Point edits in a nanobody directed at a Labrys RelE/StbE toxin

The target is a type II toxin-antitoxin system mRNA interferase toxin of the RelE/StbE family, from Labrys.

Target sequence: MQVRWTTPALSDIEHIHAWHKPHSEHDAAKLVSRLRERAESLAALPKQGRPGRVAGTRELTVSGTSYLILYRLRGDYVDLLRVLHTRQQWPLKS

Starting nanobody (both chains are numbered sequentially): QVQLQESGGGLVQPGGSLRLSCAASGTLIRVRVMGWYRQAPGKERELVASIASYGMTFYAESVEGRFTISRDNVKNTLYLQMNSLKPEDTAMYYCRDLRSDSWGQGTQVTVSS

Computed backbone of the complex, before any changes:
Amino acid sequence: MQVRWTTPALSDIEHIHAWHKPHSEHDAAKLVSRLRERAESLAALPKQGRPGRVAGTRELTVSGTSYLILYRLRGDYVDLLRVLHTRQQWPLKS
Amino acid sequence: QVQLQESGGGLVQPGGSLRLSCAASGTLIRVRVMGWYRQAPGKERELVASIASYGMTFYAESVEGRFTISRDNVKNTLYLQMNSLKPEDTAMYYCRDLRSDSWGQGTQVTVSS
Repeated sequence: MQVRWTTPALSDIEHIHAWHKPHSEHDAAKLVSRLRERAESLAALPKQGRPGRVAGTRELTVSGTSYLILYRLRGDYVDLLRVLHTRQQWPLKS
Repeated sequence: QVQLQESGGGLVQPGGSLRLSCAASGTLIRVRVMGWYRQAPGKERELVASIASYGMTFYAESVEGRFTISRDNVKNTLYLQMNSLKPEDTAMYYCRDLRSDSWGQGTQVTVSS
């Protein structure tokens, strides 16, 4: 399958990097690299995440981090929807 | 030109609350990664909270559970609700786009009995 990054998911990665960078540029880069690598692994193993809190979505917890990847399967594509902190409330309340 | 104007600081006793505001012009905060920094006397600036376009928030451990970052996209204003204030929260507070060099003038928060 082919992994596609949505604009919100890319924005989440940028936010995560910006938050961690002042503490350690190296650790921020390593974290983002691990998140991207884990997300890309969904191309080979698209069902490795759990059924998500929102119907039609799946959630992949990234071991050794406080983050999960929210995604959905559509035809031959894995659509990356968000990259969330595990303490972040999801879905967001209106 | 992007301009950021902080307000809402003041003198408050321990356990008290304040709400800081950051009025933005020349940009839309809803499309940015916005944050609050603080700088205590003799210390470096510290990032204490951030919020991004799609609603993710982060908090420093020292303020988690006591501070809440939010925004009003209609008023183009960023907020920091500060509850259960402690003397160690005494600092100049600044709002900022985390990915730019823009700084406001800051607003002073003083927590003392």

All structures and outcomes here are computed, not measured, and real binding may differ.

1. S50V probably impairs binding severely. In the starting design, Ser50 of the binder's CDR2 forms a hydrogen bond with target His15 and lies against both His15 and Trp19, which share a helix. The mutant has no reliable modelled pose. Valine lacks the hydroxyl and adds a branch, so lost hydrogen bonding, crowding or both may be responsible. Ser50 stays.

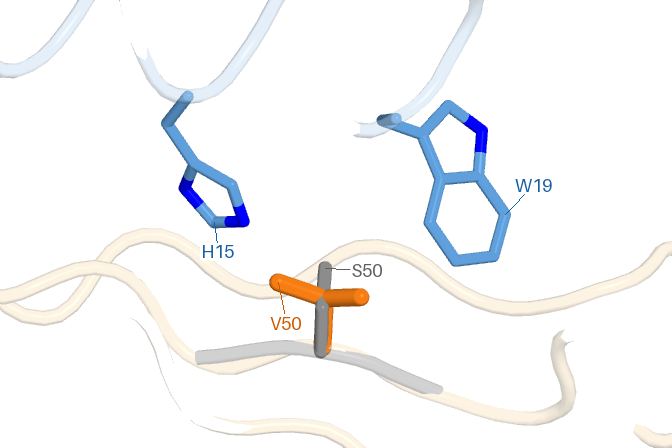
S50V overlaid on the earlier design's pose, with the old side chain in gray, the new one in orange and target His15 and Trp19 in blue. Dashes in these pictures mark polar contacts in a single prediction; some don't hold up in repeat predictions, and the text doesn't count them.

2. Incorporating L98F is expected to reduce affinity sharply. Binder Leu98, in CDR3, rests on target Ala18, whereas the phenylalanine mutant cannot be placed on the target with confidence. Both side chains are hydrophobic, which suggests that the larger, rigid ring is a poor fit against the helix. The edit is dropped.

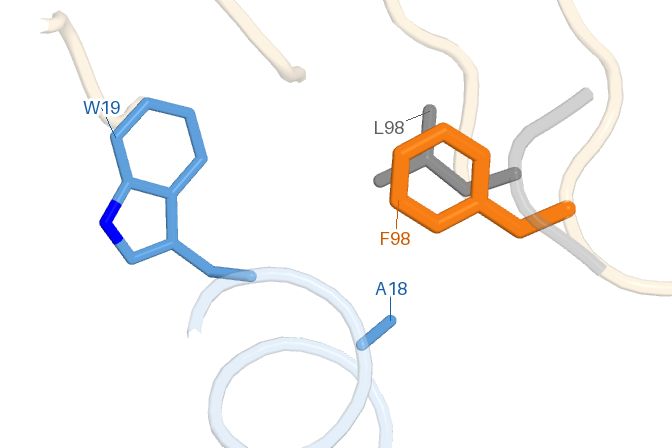
L98F beside target Ala18 and Trp19.

3. Should G55A be adopted, the target is predicted to be held more weakly. Gly55 in CDR2 only grazes the target's loop residues Gln88 and Leu92, and alanine grazes Leu92 alone. Such marginal contacts explain little, but the binder's loop may need a backbone conformation that glycine adopts most easily. Gly55 is retained.

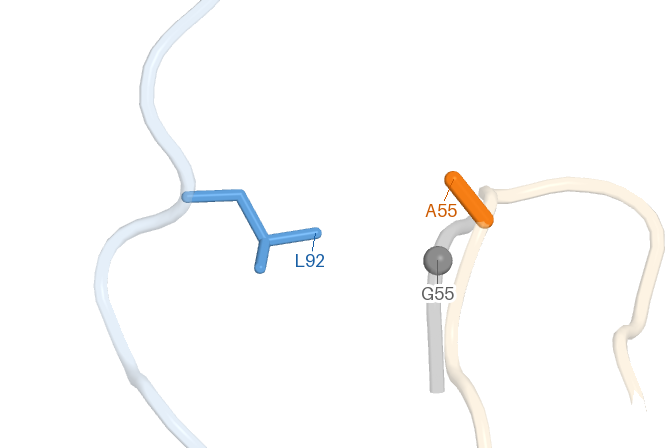
G55A near target Leu92.

4. Once S53H is introduced, the modelled interaction strengthens greatly. Position 53 lies in CDR2, where serine and histidine alike merely brush target Ser11, so the contacts do not account for the gain. An effect on the shape of the loop is possible but unproven. This mutant becomes the working design.

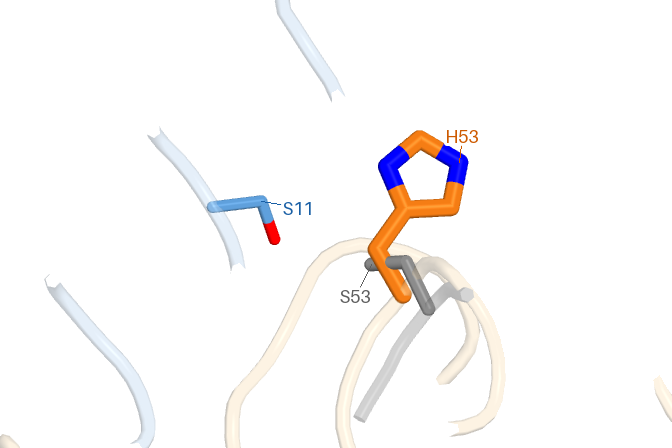
S53H near target Ser11.

5. Our model estimates that V33I boosts binding. Val33 in CDR1 contacts target His15, while isoleucine also reaches Glu14 and Ala18. The added carbon plausibly covers more of the helix while preserving the nonpolar, branched character of valine. The working design now carries S53H+V33I.

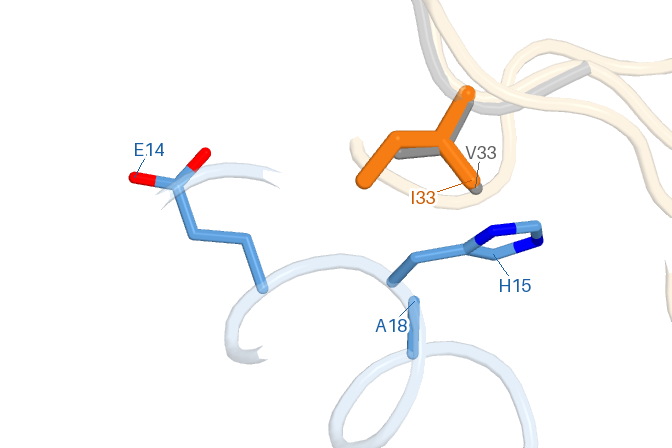
V33I with target Glu14, His15 and Ala18.

6. Predicted binding by the G55E mutant trails that of the working design. Glutamate makes a fuller contact with target Leu92 than glycine does, but binder Ser50 no longer lies closely against His15. Since a small nonpolar replacement and a longer charged one both fare worse, the loss of glycine's backbone freedom is a likelier common cause than charge. The edit is discarded.

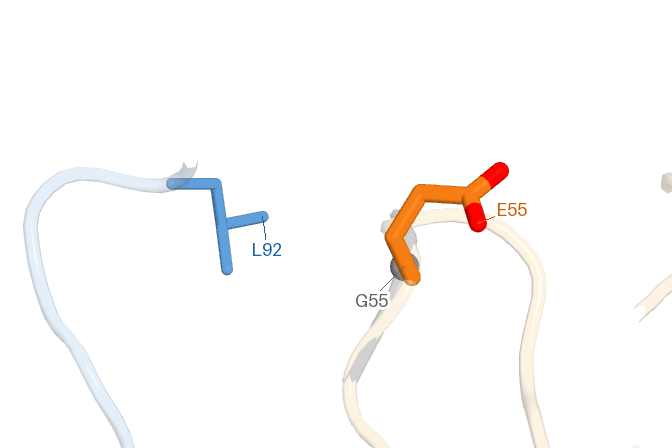
G55E beside target Leu92.

7. S50L probably weakens binding greatly. The serine it replaces is hydrogen-bonded to target His15 and tucked against Trp19, and with leucine no dependable pose emerges. Together with the valine result, this suggests that extra hydrophobic bulk cannot substitute for a small polar group here, even beside an aromatic ring. Ser50 is again kept.

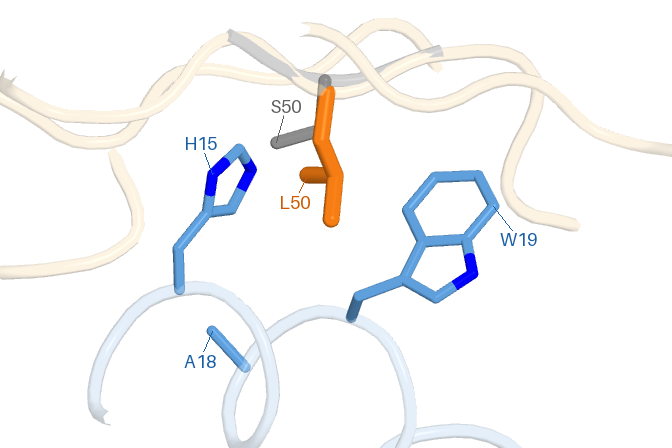
S50L superimposed on the earlier design's pose, with target His15, Ala18 and Trp19.

8. Incorporating F58L is predicted to raise affinity. Phe58 in CDR2 touches target His15, Ile16 and Trp19 on the helix, and Tyr67 on a strand. Leucine gives up Ile16, keeps the others and adds the strand residue His85. Elsewhere, binder Met56 gains contact with target Leu84 and binder Thr57 forms a hydrogen bond with target Gln88, although binder Ile33 loses touch with Glu14. The smaller side chain may let CDR2 settle closer to the target's strand and the loop that follows it. The working design becomes S53H+V33I+F58L.

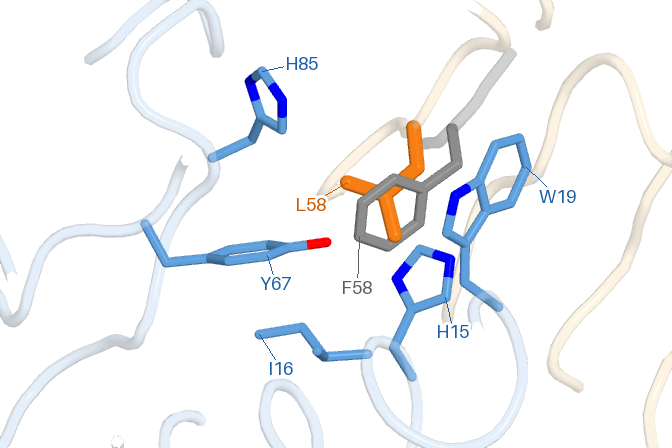
F58L among target His15, Ile16, Trp19, Tyr67 and His85.

9. Should I33E be adopted, the target is expected to be held far more weakly. Binder Ile33 covers target His15 and Ala18. Glutamate keeps only the His15 contact and brings a negative charge close to target Glu14, and the salt bridge between Glu14 and Arg99 of the binder's CDR3 disappears. Charge repulsion and reduced nonpolar coverage probably both contribute. Ile33 remains.

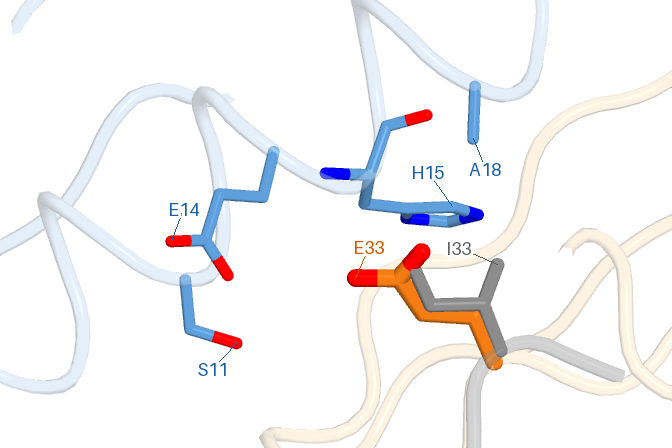
I33E with target Ser11, Glu14, His15 and Ala18.

10. Once A52L is introduced, the computed interaction weakens drastically. Ala52 in CDR2 sets its methyl group against target His15, and the leucine mutant yields no trustworthy complex. With binder residues 33, 50, 56 and 58 also gathered around that histidine, there is probably little room for a longer side chain. The edit is not carried forward.

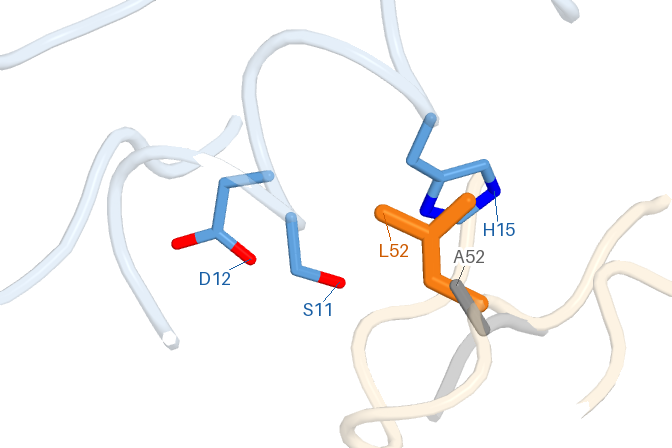
A52L laid onto the earlier design's pose, with target Ser11, Asp12 and His15.

11. Our model estimates that Y54R diminishes binding greatly. Tyr54 in CDR2 lies across target Thr7, Pro8 and Ser11 at the start of the helix and makes a backbone hydrogen bond with target Arg82. Arginine preserves that bond but otherwise contacts only Pro8, and binder Ile33 loses its contact with Ala18. A flexible, charged chain seems unable to replace the broad surface of the ring. Tyr54 is retained.

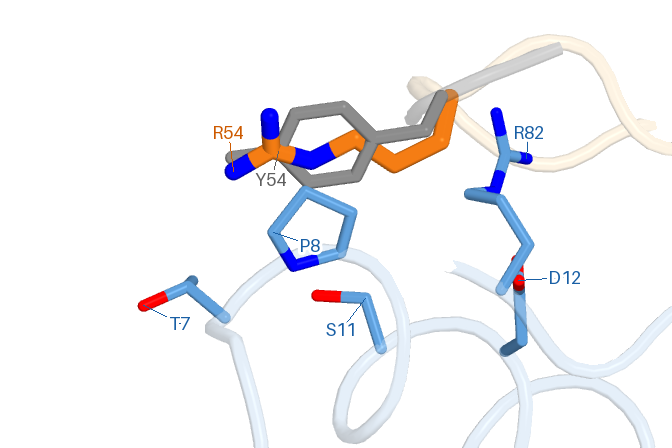
Y54R with target Thr7, Pro8, Ser11, Asp12 and Arg82.

12. Predicted binding by the S50D mutant falls far below that of the working design. Here binder Ser50 is hydrogen-bonded to target His15 and touches Trp19, whereas aspartate gives no credible pose. Aspartate can accept hydrogen bonds, so polarity alone appears insufficient, and burying its charge may be costly. All three replacements are larger than serine, which points to a tight site suited to a small, neutral hydroxyl. Ser50 stays.

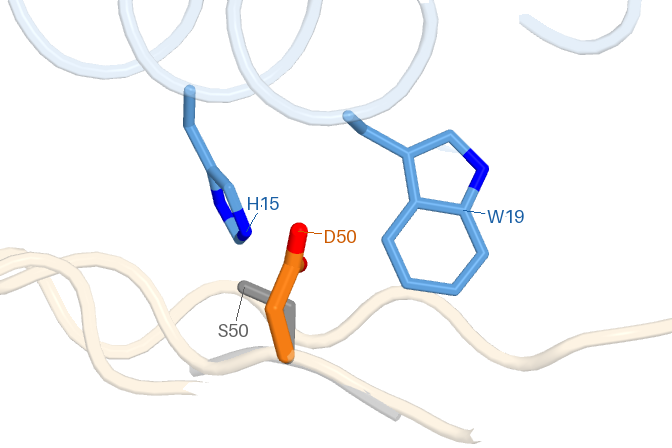
S50D overlaid on the earlier design's pose, with target His15 and Trp19.

13. L58V probably impairs binding heavily. Binder Leu58 spans target His15, Trp19, Tyr67 and His85, but valine reaches only Trp19. The benefit of replacing phenylalanine is therefore not a general preference for smaller residues. Leucine appears long enough to bridge the helix and strands without the bulk of a ring, and it is kept.

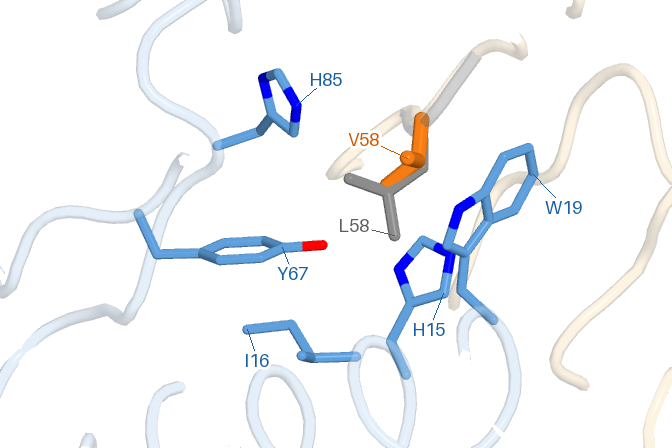
L58V among target His15, Ile16, Trp19, Tyr67 and His85.

14. Incorporating M56W is expected to lower affinity substantially. Met56 in CDR2 contacts target Asp12, His15 and Ile16 on the helix and Leu84 on the strand. Tryptophan keeps Leu84 but leaves the helix for Gln88, Trp90 and Leu92. The hydrogen bonds from binder Tyr54 to Arg82 and from binder Thr57 to Gln88 are lost, as is the contact of binder Leu58 with Tyr67. New packing of binder Ile33 and Arg99 against Glu14 does not compensate. The indole is probably too bulky for the space methionine fills and displaces CDR2. Met56 remains.

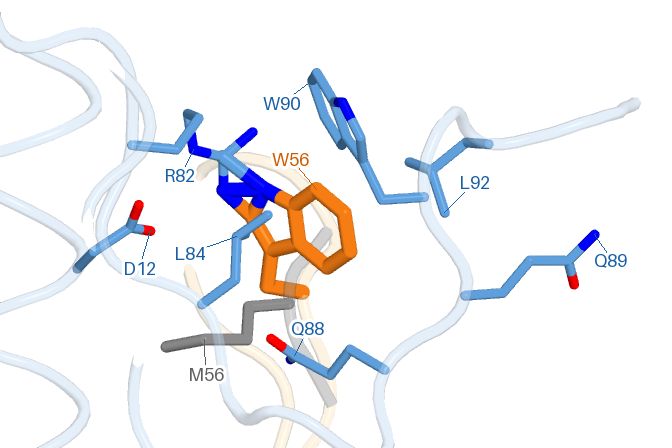
M56W with target Asp12, Arg82, Leu84, Gln88, Gln89, Trp90 and Leu92.

15. Should Y54D be adopted, the modelled hold on the target becomes much weaker. Aspartate forms a salt bridge with target Arg82, but it sits near the like-charged target Asp12 and loses tyrosine's backbone hydrogen bond and its packing on Thr7, Pro8 and Ser11. Binder Met56 trades Asp12 and His15 for Arg82, binder Ile33 trades Ala18 for Glu14, and framework Tyr37 meets target Pro22. Because both charges fare poorly at position 54, loss of the ring is the simplest shared explanation. The edit is rejected.

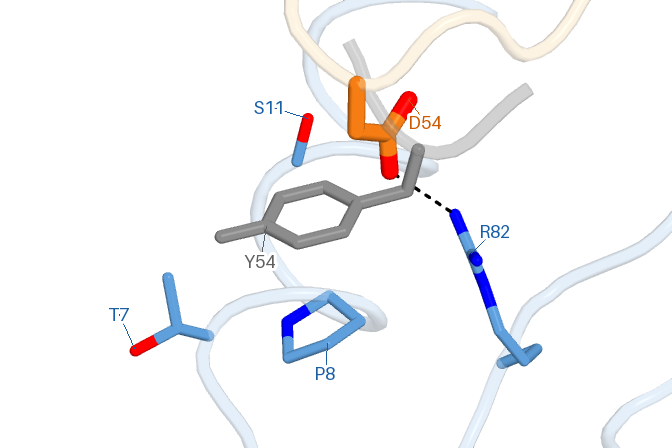
Y54D with target Thr7, Pro8, Ser11 and Arg82.

16. Once I51V is introduced, the predicted interaction persists essentially unaltered. Isoleucine and valine at this CDR2 position both make only glancing contact with target His15, so the removed carbon probably contributes little to the interface. The working design keeps Ile51.

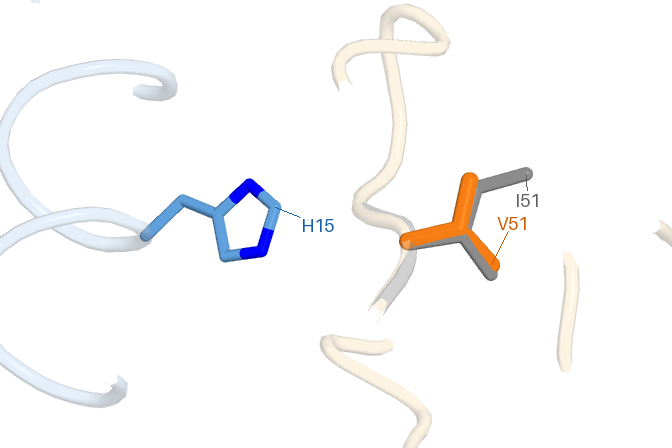
I51V near target His15.

The best design overall is V33I+S53H+F58L, which has a confidently modelled interface and is predicted to bind far better than the starting nanobody.

Final sequence: QVQLQESGGGLVQPGGSLRLSCAASGTLIRVRIMGWYRQAPGKERELVASIAHYGMTLYAESVEGRFTISRDNVKNTLYLQMNSLKPEDTAMYYCRDLRSDSWGQGTQVTVSS

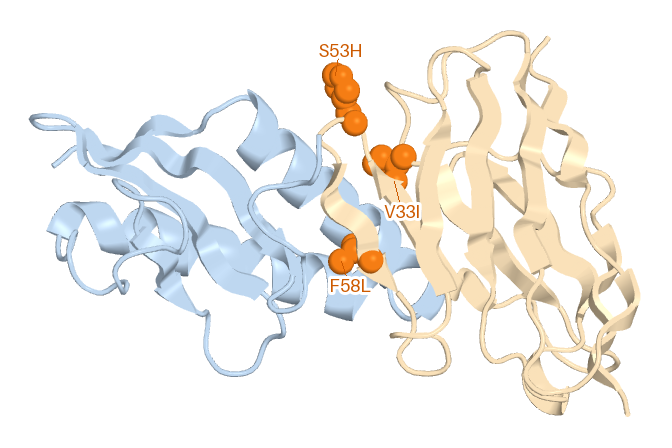
The final complex, with the target in pale blue, the binder in pale orange and the side chains that differ from the start as orange spheres.

The predictions favor a binder that fits closely around target His15 and the neighboring helix face, chiefly through CDR2. They call for a small hydroxyl at binder position 50 to bond with His15, a small residue such as alanine at 52, and nonpolar isoleucine at 33 over His15 and Ala18. Flexible methionine at 56 and medium-sized leucine at 58 link the helix to the strands, while the tyrosine ring at 54 covers Thr7, Pro8 and Ser11. Leucine is preferred to phenylalanine at 98, against Ala18. Glycine at 55 and histidine at 53 are also favored, though their contacts do not explain why. Binder Leu47 on Trp19, Thr57 bonded to Gln88 and Arg99 paired with Glu14 complete the modelled interface, but none is tested by an edit.

The predictions argue against extra bulk at binder positions 50, 52, 56 and 98, a side chain as short as valine at 58, either charge in place of the ring at 54, and acidic residues near target Asp12 or Glu14. A new contact or salt bridge is not expected to help when it comes at the cost of the fit around His15.